Biochemist: The site mixes exposed leucines and aromatic rings with polar side chains and open backbone, so a binder has to cover greasy patches without stranding hydrogen-bonding groups. The target is a family 2 G-protein coupled receptor domain-containing protein from Percomorphaceae fishes, and the binder is a nanobody.

Target: MPTGHERKWTTLLLSVLVIINNQQVTASVLQSLITKRAEYWENCNRTLTTDALLKTGNYCRGAFDMFVCWPFSSPGNVSVPCPSYLPWIHEDGSRKAHRECLENGTWRQRENSSEPWRDDSECQEHHYFKDKEDEMLRQTALRLISVIGYSLS

Starting nanobody: DVQLVESGGGLVQAGGSLGLSCAASGTISGILLMGWYRQAPGKQREMVATSNDRGETLYADSAKGRFTISRDNAKNTVYLQMNSLKPEDTAVYYCNYYVNLPSGGNDDYWGQGTQVTVSS

Predicted complex (target, then binder):
């Protein structure tokens, strides 16, 4: 029979291995998200540079709002694909984020805020993660996005 | 903080010329546009000329044919050559950089302005 000392040592080793595994998975997911978001920004910057002088009249200026890339836009409803760096977003572009460009060439603002209004309800995670490991991945991704979004305010 | 500093303003007679320059006091990444705006007393600030990082330009109707924007990307410096100046060109001229920030968001960087006065 294993002694109380040997059983305690085995339990500590198993606990350490579990912690190391979770830290490695979390670090890999975060690094992938950071890398893909940086690539998304690079593509956004390239696209916006091309668009910046093609508009006449009243228009809303293109921007990366920490979440998605908005083109230089004429007044009206503006829709863009949900960002491809989110793991629950399919690359087919079927889900969209929305803004409204007002007739005076300004983005519609959130109530009681100078920040542009955005409808990103189609981009939110809805039941994509179904078990405990997927939930940790979801919370990690949402925390990163929330921190980045909060930095804009 | 990055600061934009204009220079080259002054008093000139109608028909004359002035060259403006604007330089940044630090490193800026994500510059989409460099440009010049002006504000005459009692009027709103208006675009005069803008240029993207590929050298494409857009001018206000009042500036076409008389003003030329250029930029030196290595020095992060933008210039405005103003020829055939008219009294209605009298205004404070501001340089502007429109920036797509890697951290997220966008910002306009403005200089303090330089006075241009065109006497008849």
């Amino acid at each position: 029979m294993p002694t109380g000392h040997e059983r305690k040592w085995t339990t500590l080793l198993l606990s350490v291995l579990v912690i190391i595994n979770n830290q490695q998975v979390t670090a890999s997911v975060l690094q992938s998200l950071i890398t893909k978001r940086a690539e998304y920004w690079e593509n956004c910057n390239r696209t916006l540079t091309t668009d910046a002088l093609l508009k006449t009249g009243n228009y809303c200026r293109g921007a990366f709002d920490m979440f998605v890339c908005w083109p230089f836009s004429s007044p009206g409803n503006v829709s863009v694909p949900c960002p491809s760096y989110l793991p629950w977003i399919h690359e087919d572009g079927s889900r969209k984020a929305h803004r409204e460009c007002l007739e005076n060439g300004t983005w519609r603002q959130r109530e009681n805020s100078s920040e542009p209004w955005r409808d990103d309800s189609e981009c939110q995670e809805h039941h994509y993660f179904k078990d405990k490991e997927d939930e940790m991945l979801r919370q990690t991704a949402l925390r990163l996005i929330s921190v980045i979004g909060y930095s804009l305010s | 903080d990055v600061q934009l500093v204009e220079s080259g303003g002054g008093l000139v007679q109608a028909g004359g010329s002035l060259g403006l320059s604007c330089a940044a006091s630090g490193t800026i990444s994500g510059i989409l546009l460099m440009g010049w705006y002006r504000q005459a007393p009692g009027k709103q600030r208006e675009m005069v000329a803008t240029s993207n990082d590929r050298g494409e330009t857009l001018y206000a109707d009042s500036a076409k044919g008389r003003f030329t924007i250029s930029r030196d990307n290595a020095k992060n410096t933008v210039y405005l050559q103003m020829n055939s100046l008219k009294p209605e060109d009298t205004a404070v001229y501001y340089c502007n950089y429109y920036v797509n920030l890697p951290s997220g968001g966008n910002d306009d960087y403005w200089g303090q302005g330089t006075q241009v006065t065109v006497s008849s």

How do they meet?

Structural biologist: All structures and outcomes here are computational predictions, untested by experiment. Numbering runs sequentially along each chain, without an antibody scheme. The nanobody's CDR1 and CDR2 lie against the target's helical L48, T49 and T50 and the following loop at A52 and L53. CDR3 reaches the target's W41 and its loop from R61 to F64, where binder D108 forms a salt bridge with R61.

Biochemist: The first trial is N106T, in CDR3. What happens?

Structural biologist: Predicted affinity rises. Threonine packs against target A63, as asparagine does, while binder D53 and Y98 lose their packing on target T49 and F72, respectively. A compact, branched side chain may steady the loop, but the contacts don't explain the gain. N106T is carried forward.

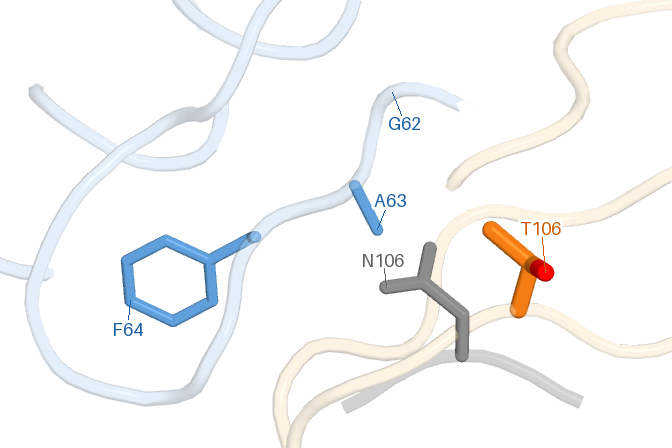
N106T beside target G62, A63 and F64, with the old side chain gray, the new one orange and target residues blue. The close-ups each come from a single predicted structure, whose polar contacts are dashed; the text follows the consensus of the predictions, so the two can differ.

Biochemist: What about G30N, in CDR1?

Structural biologist: Computed binding goes down sharply. Glycine grazes target W41 and N45, whereas asparagine grazes only W41. Binder N100 gains packing on W41, but T106 loses it on target A63. These modest changes don't readily account for so large a fall, and the mutation is set aside.

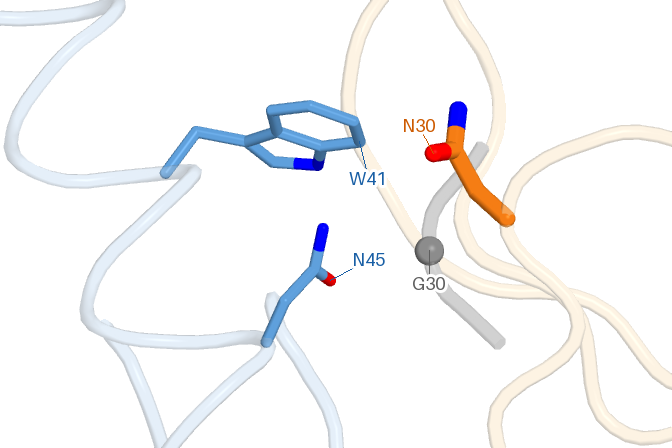
G30N with target W41 and N45.

Biochemist: And T106F?

Structural biologist: It is predicted to bind far worse. Threonine sits against target A63, but with phenylalanine the model cannot place the nanobody confidently. Since asparagine and threonine both fit, I infer that the ring is too bulky. T106 stays.

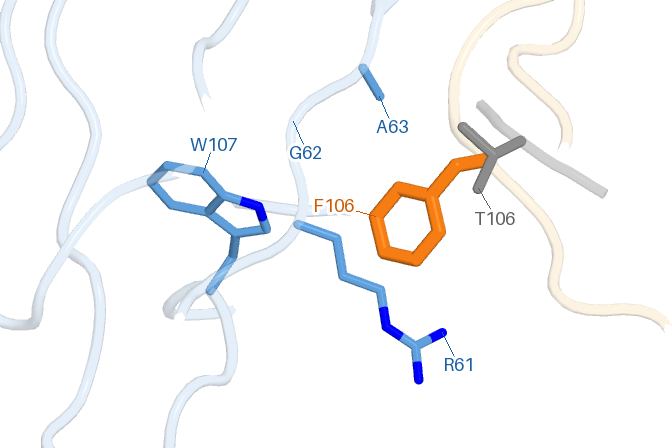
T106F with target R61, G62, A63 and W107.

Biochemist: How does L33N/T57K fare, spanning CDR1 and CDR2?

Structural biologist: It is far inferior by the score, with no reliable binding arrangement. In the best design so far, binder L33 packs on target A52 and L53, while T57 only brushes L53. Replacing hydrocarbon with an amide could spoil that nonpolar contact, though the lysine may share the blame. Neither is kept.

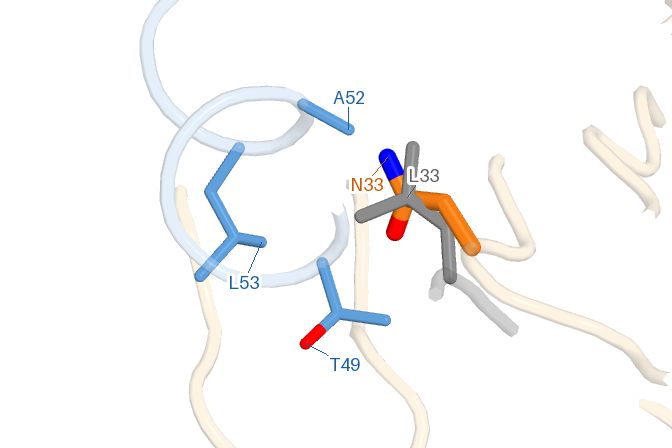
L33N with target T49, A52 and L53.

Biochemist: What does L101N/G105D do in CDR3?

Structural biologist: Predicted affinity falls. Binder L101 only skims target W41 and F64, whereas N101 makes a backbone hydrogen bond to W41. Binder N100 also gains packing on W41, and T106 a bond to target F64's backbone. However, G105's backbone bond with F64 is lost, and D105 lies against target D65 and M66, close to the negative E115. Charge repulsion may outweigh the gains, although the mutations aren't separated. Both are dropped.

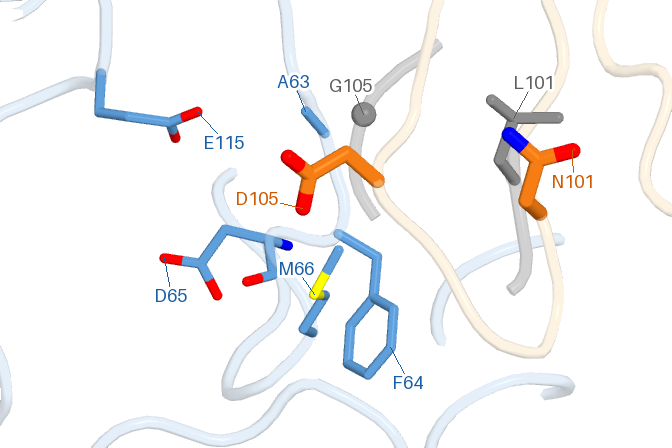
L101N/G105D with target A63, F64, D65, M66 and E115.

Biochemist: And P102E/S103K, in the same loop?

Structural biologist: Computed binding is essentially unchanged. Proline's packing on target W41 fades to a light touch with glutamate, and lysine, like serine, hardly reaches target M66. Binder N52 gains packing on target A52. The loop seems to tolerate this charged pair, but the best design so far stands.

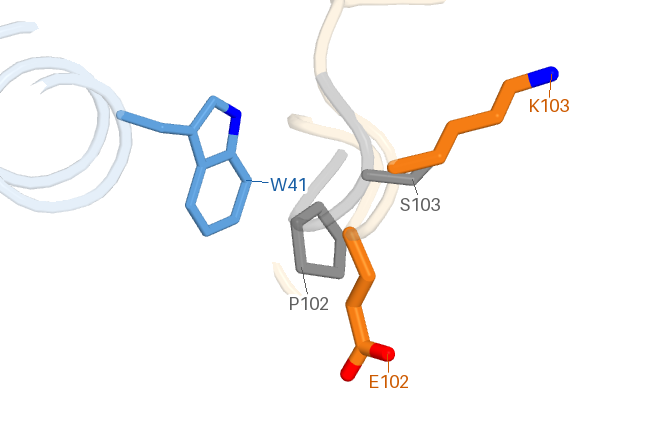
P102E/S103K near target W41, with the old binder overlaid on the new pose.

Biochemist: What comes of E56D, in CDR2?

Structural biologist: Predicted affinity holds about level. Glutamate hydrogen-bonds to target T50, while the shorter aspartate loses that bond and just brushes target L53. The bond probably adds little, as is common where water competes for polar groups. E56 remains.

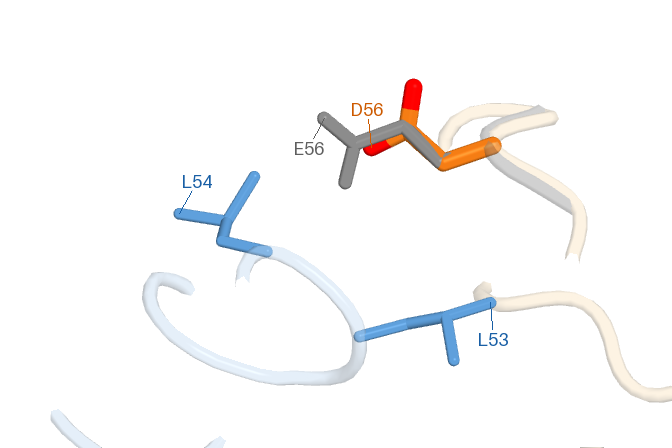
E56D near target L53 and L54, with the old binder overlaid on the new pose.

Biochemist: Back in CDR1, what about L32S?

Structural biologist: The variant is predicted to bind much worse. Leucine nestles against target N45, L48, T49 and A52, along the helix and just beyond it, and with serine the docking becomes uncertain. A small polar side chain presumably cannot cover that surface. The leucine is retained.

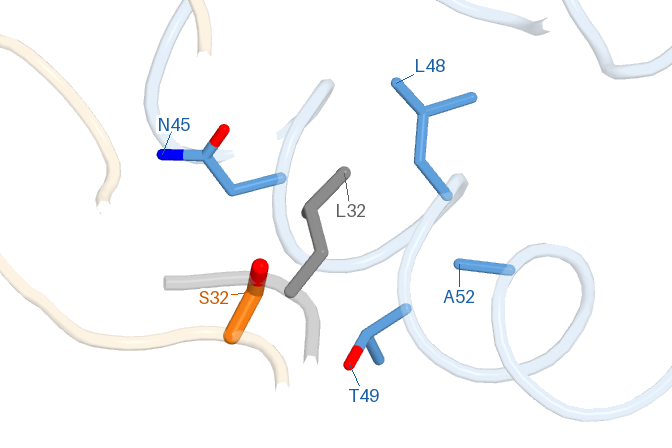
L32S with target N45, L48, T49 and A52, the variant overlaid on the earlier design's pose.

Biochemist: And G30S?

Structural biologist: Predicted affinity falls steeply. Glycine's faint contacts with target W41 and N45 give way to a complex with no dependable pose. Both substitutions so far hurt here, perhaps because glycine permits a backbone shape that suits this version of the nanobody. Serine is discarded.

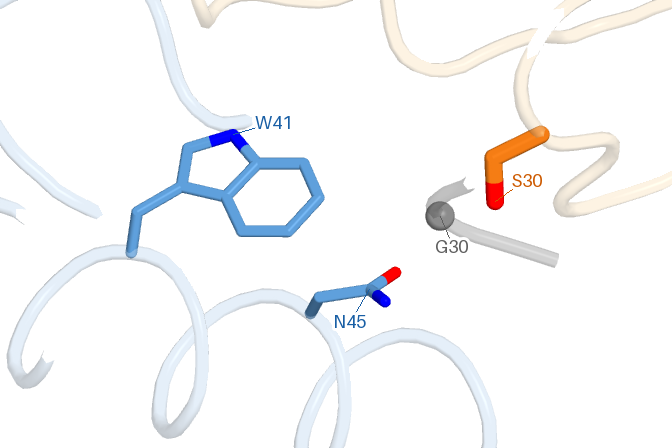
G30S with target W41 and N45.

Biochemist: How about L32Y/N100R?

Structural biologist: Computed binding goes down a long way, and no convincing complex emerges. Besides replacing L32 against the target helix, this removes binder N100, which links to target W41 through its own backbone and also hydrogen-bonds to N45 and the backbone of F64. Tyrosine could crowd the helix, and arginine could be too long for that network. I can't apportion the loss, and neither goes forward.

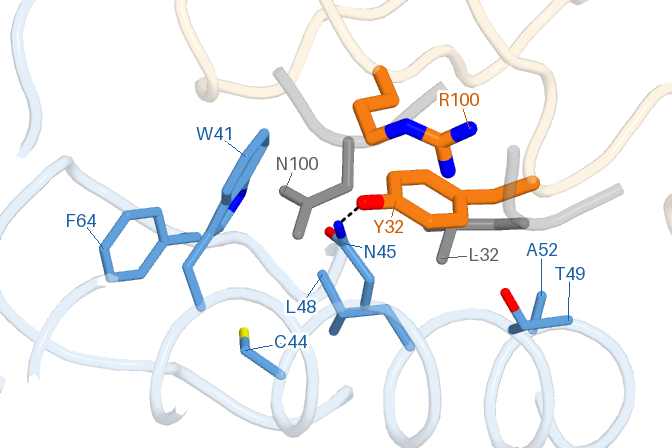
L32Y/N100R with target W41, C44, N45, L48, T49, A52 and F64.

Biochemist: What happens with S51N, in CDR2?

Structural biologist: By the score, it is greatly inferior. Serine scarcely touches target L53, asparagine has no consistent target contact, and binder E56 gains packing on L53. That hardly explains the drop, though a larger side chain might disturb the shape of CDR2. S51 stays.

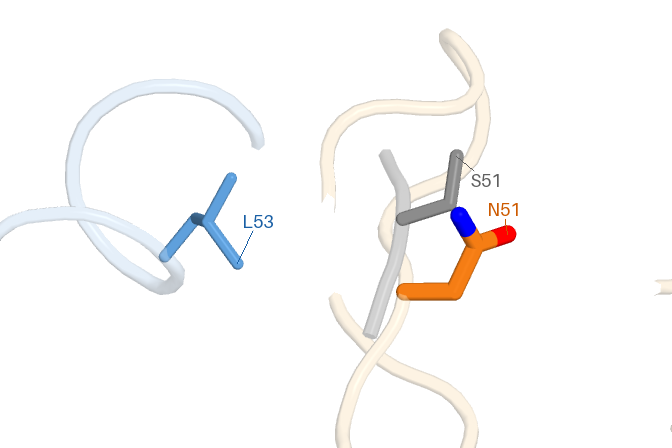
S51N with target L53.

Biochemist: And L33N/L58P?

Structural biologist: This pair is predicted to bind far worse, leaving the nanobody's placement unresolved. Both leucines normally rest on target L53, with L33 also meeting target A52. Asparagine adds polarity there, and proline constrains the backbone. L33N has now appeared in two large losses, but never alone, so it is only a suspect. Both leucines remain.

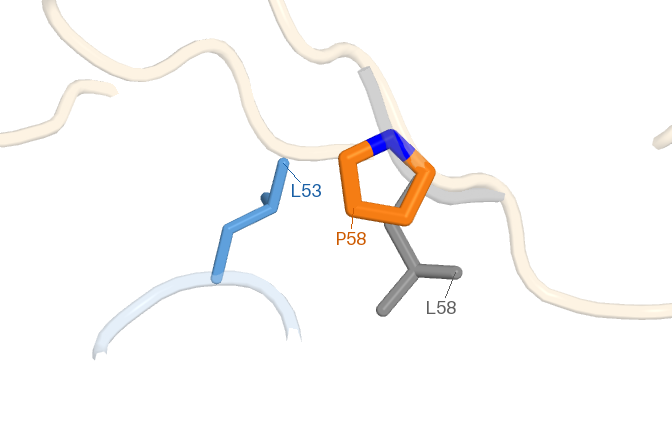
L58P with target L53, the variant overlaid on the earlier design's pose.

Biochemist: What does L32G/S51Q give?

Structural biologist: A large fall in predicted affinity, again without a trustworthy pose. Glycine removes the side chain covering target N45, L48, T49 and A52, while glutamine enlarges a residue that only grazes target L53. Each position has already suffered from a single substitution, so either could be responsible. The pair is dropped.

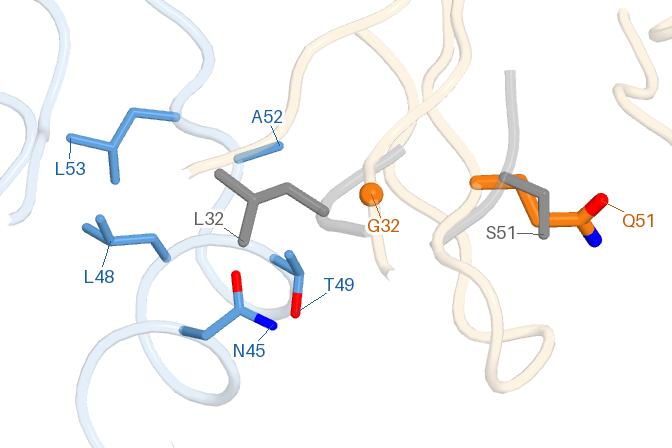
L32G/S51Q with target N45, L48, T49, A52 and L53.

Biochemist: How does G30N/D107Y fare, across CDR1 and CDR3?

Structural biologist: Computed binding goes up. Where glycine only grazes target W41 and N45, N30 now packs on W41. Binder N100 gains packing and a hydrogen bond with W41, and T106 gains a bond to target F64's backbone. Neither aspartate nor tyrosine at binder position 107 makes steady target contact.

G30N alone is far worse by the score on the same background, so D107Y makes the difference when N30 is present. It may act indirectly by reshaping CDR3, but its effect alone is unknown. Both mutations are carried forward.

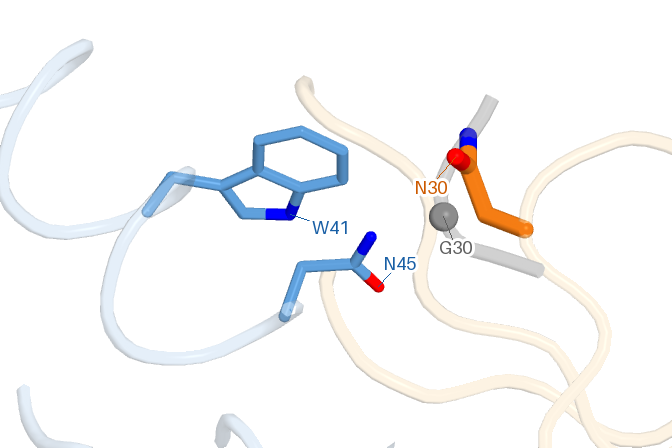
G30N with target W41 and N45.

Biochemist: And L32N/L58R on that design?

Structural biologist: Predicted affinity falls. Binder L32 packs on target L48 and T49, whereas N32 packs on and hydrogen-bonds to target N45. Binder L58 covers target L53 and Y59, but R58 keeps only L53.

The pose also shifts. Binder L33 trades target F72 for T49, binder M47 meets target L53, and binder R54 meets target R46. Binder N52 loses its packing on L53 and its bond to target A52's backbone. The new contacts apparently don't repay those lost, though either mutation could drive the shift. Neither is kept.

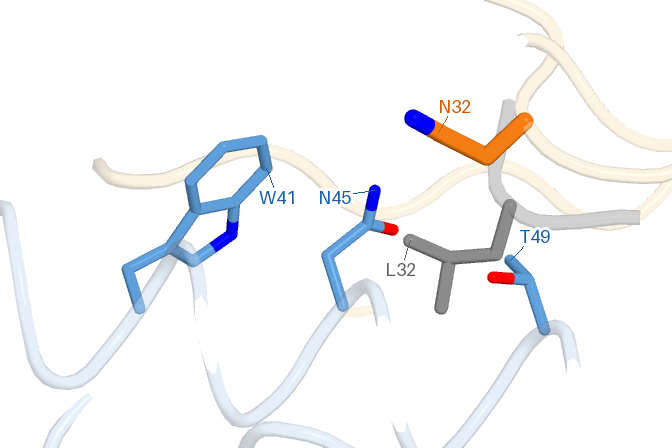
L32N with target W41, N45 and T49, the old binder overlaid on the new pose.

Biochemist: Which design comes out best overall?

Structural biologist: G30N/N106T/D107Y, which is predicted to bind far better than the starting nanobody and has a confidently modelled interface.

Final nanobody: DVQLVESGGGLVQAGGSLGLSCAASGTISNILLMGWYRQAPGKQREMVATSNDRGETLYADSAKGRFTISRDNAKNTVYLQMNSLKPEDTAVYYCNYYVNLPSGGTYDYWGQGTQVTVSS

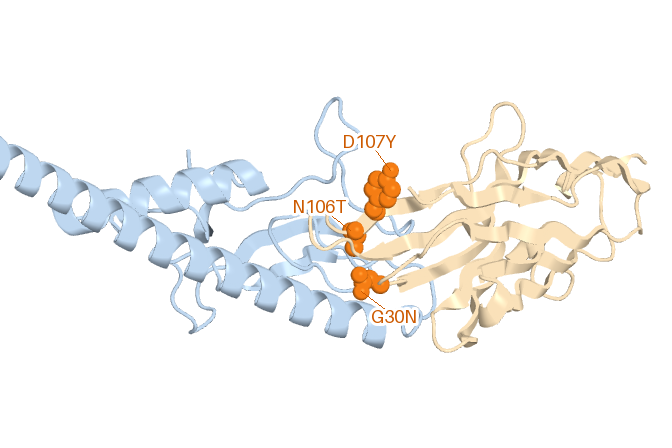
The whole final complex, with the target pale blue, the binder pale orange and side chains differing from the start as orange spheres.

Biochemist: So what does this target want from a binder?

Structural biologist: The predictions favor nonpolar cover for target L48 and L53: leucine at binder position 32 against the helix, and leucines at 33 and 58 around L53, though those two are only changed in pairs. Alongside them, binder N52 and R54 hydrogen-bond to the target backbone.

Target W41 is surrounded by binder N30, N100, L101 and P102, with N100's amide suited to hydrogen bonding beside W41 and N45. The proline appears replaceable, while N30 is favored only together with Y107. At the target's R61 to F64 loop, the preferred design has Y98 packing on R61, an acidic D108 pairing with it, and a compact T106 against A63 and F64.

The predictions discourage a bulky ring at binder position 106, a small polar residue at 32, an amide side chain at 51 and replacing G30 alone. More tentatively, they argue against polar replacements for L33 and L58, a long side chain at 100, and an acid at 105 near target E115.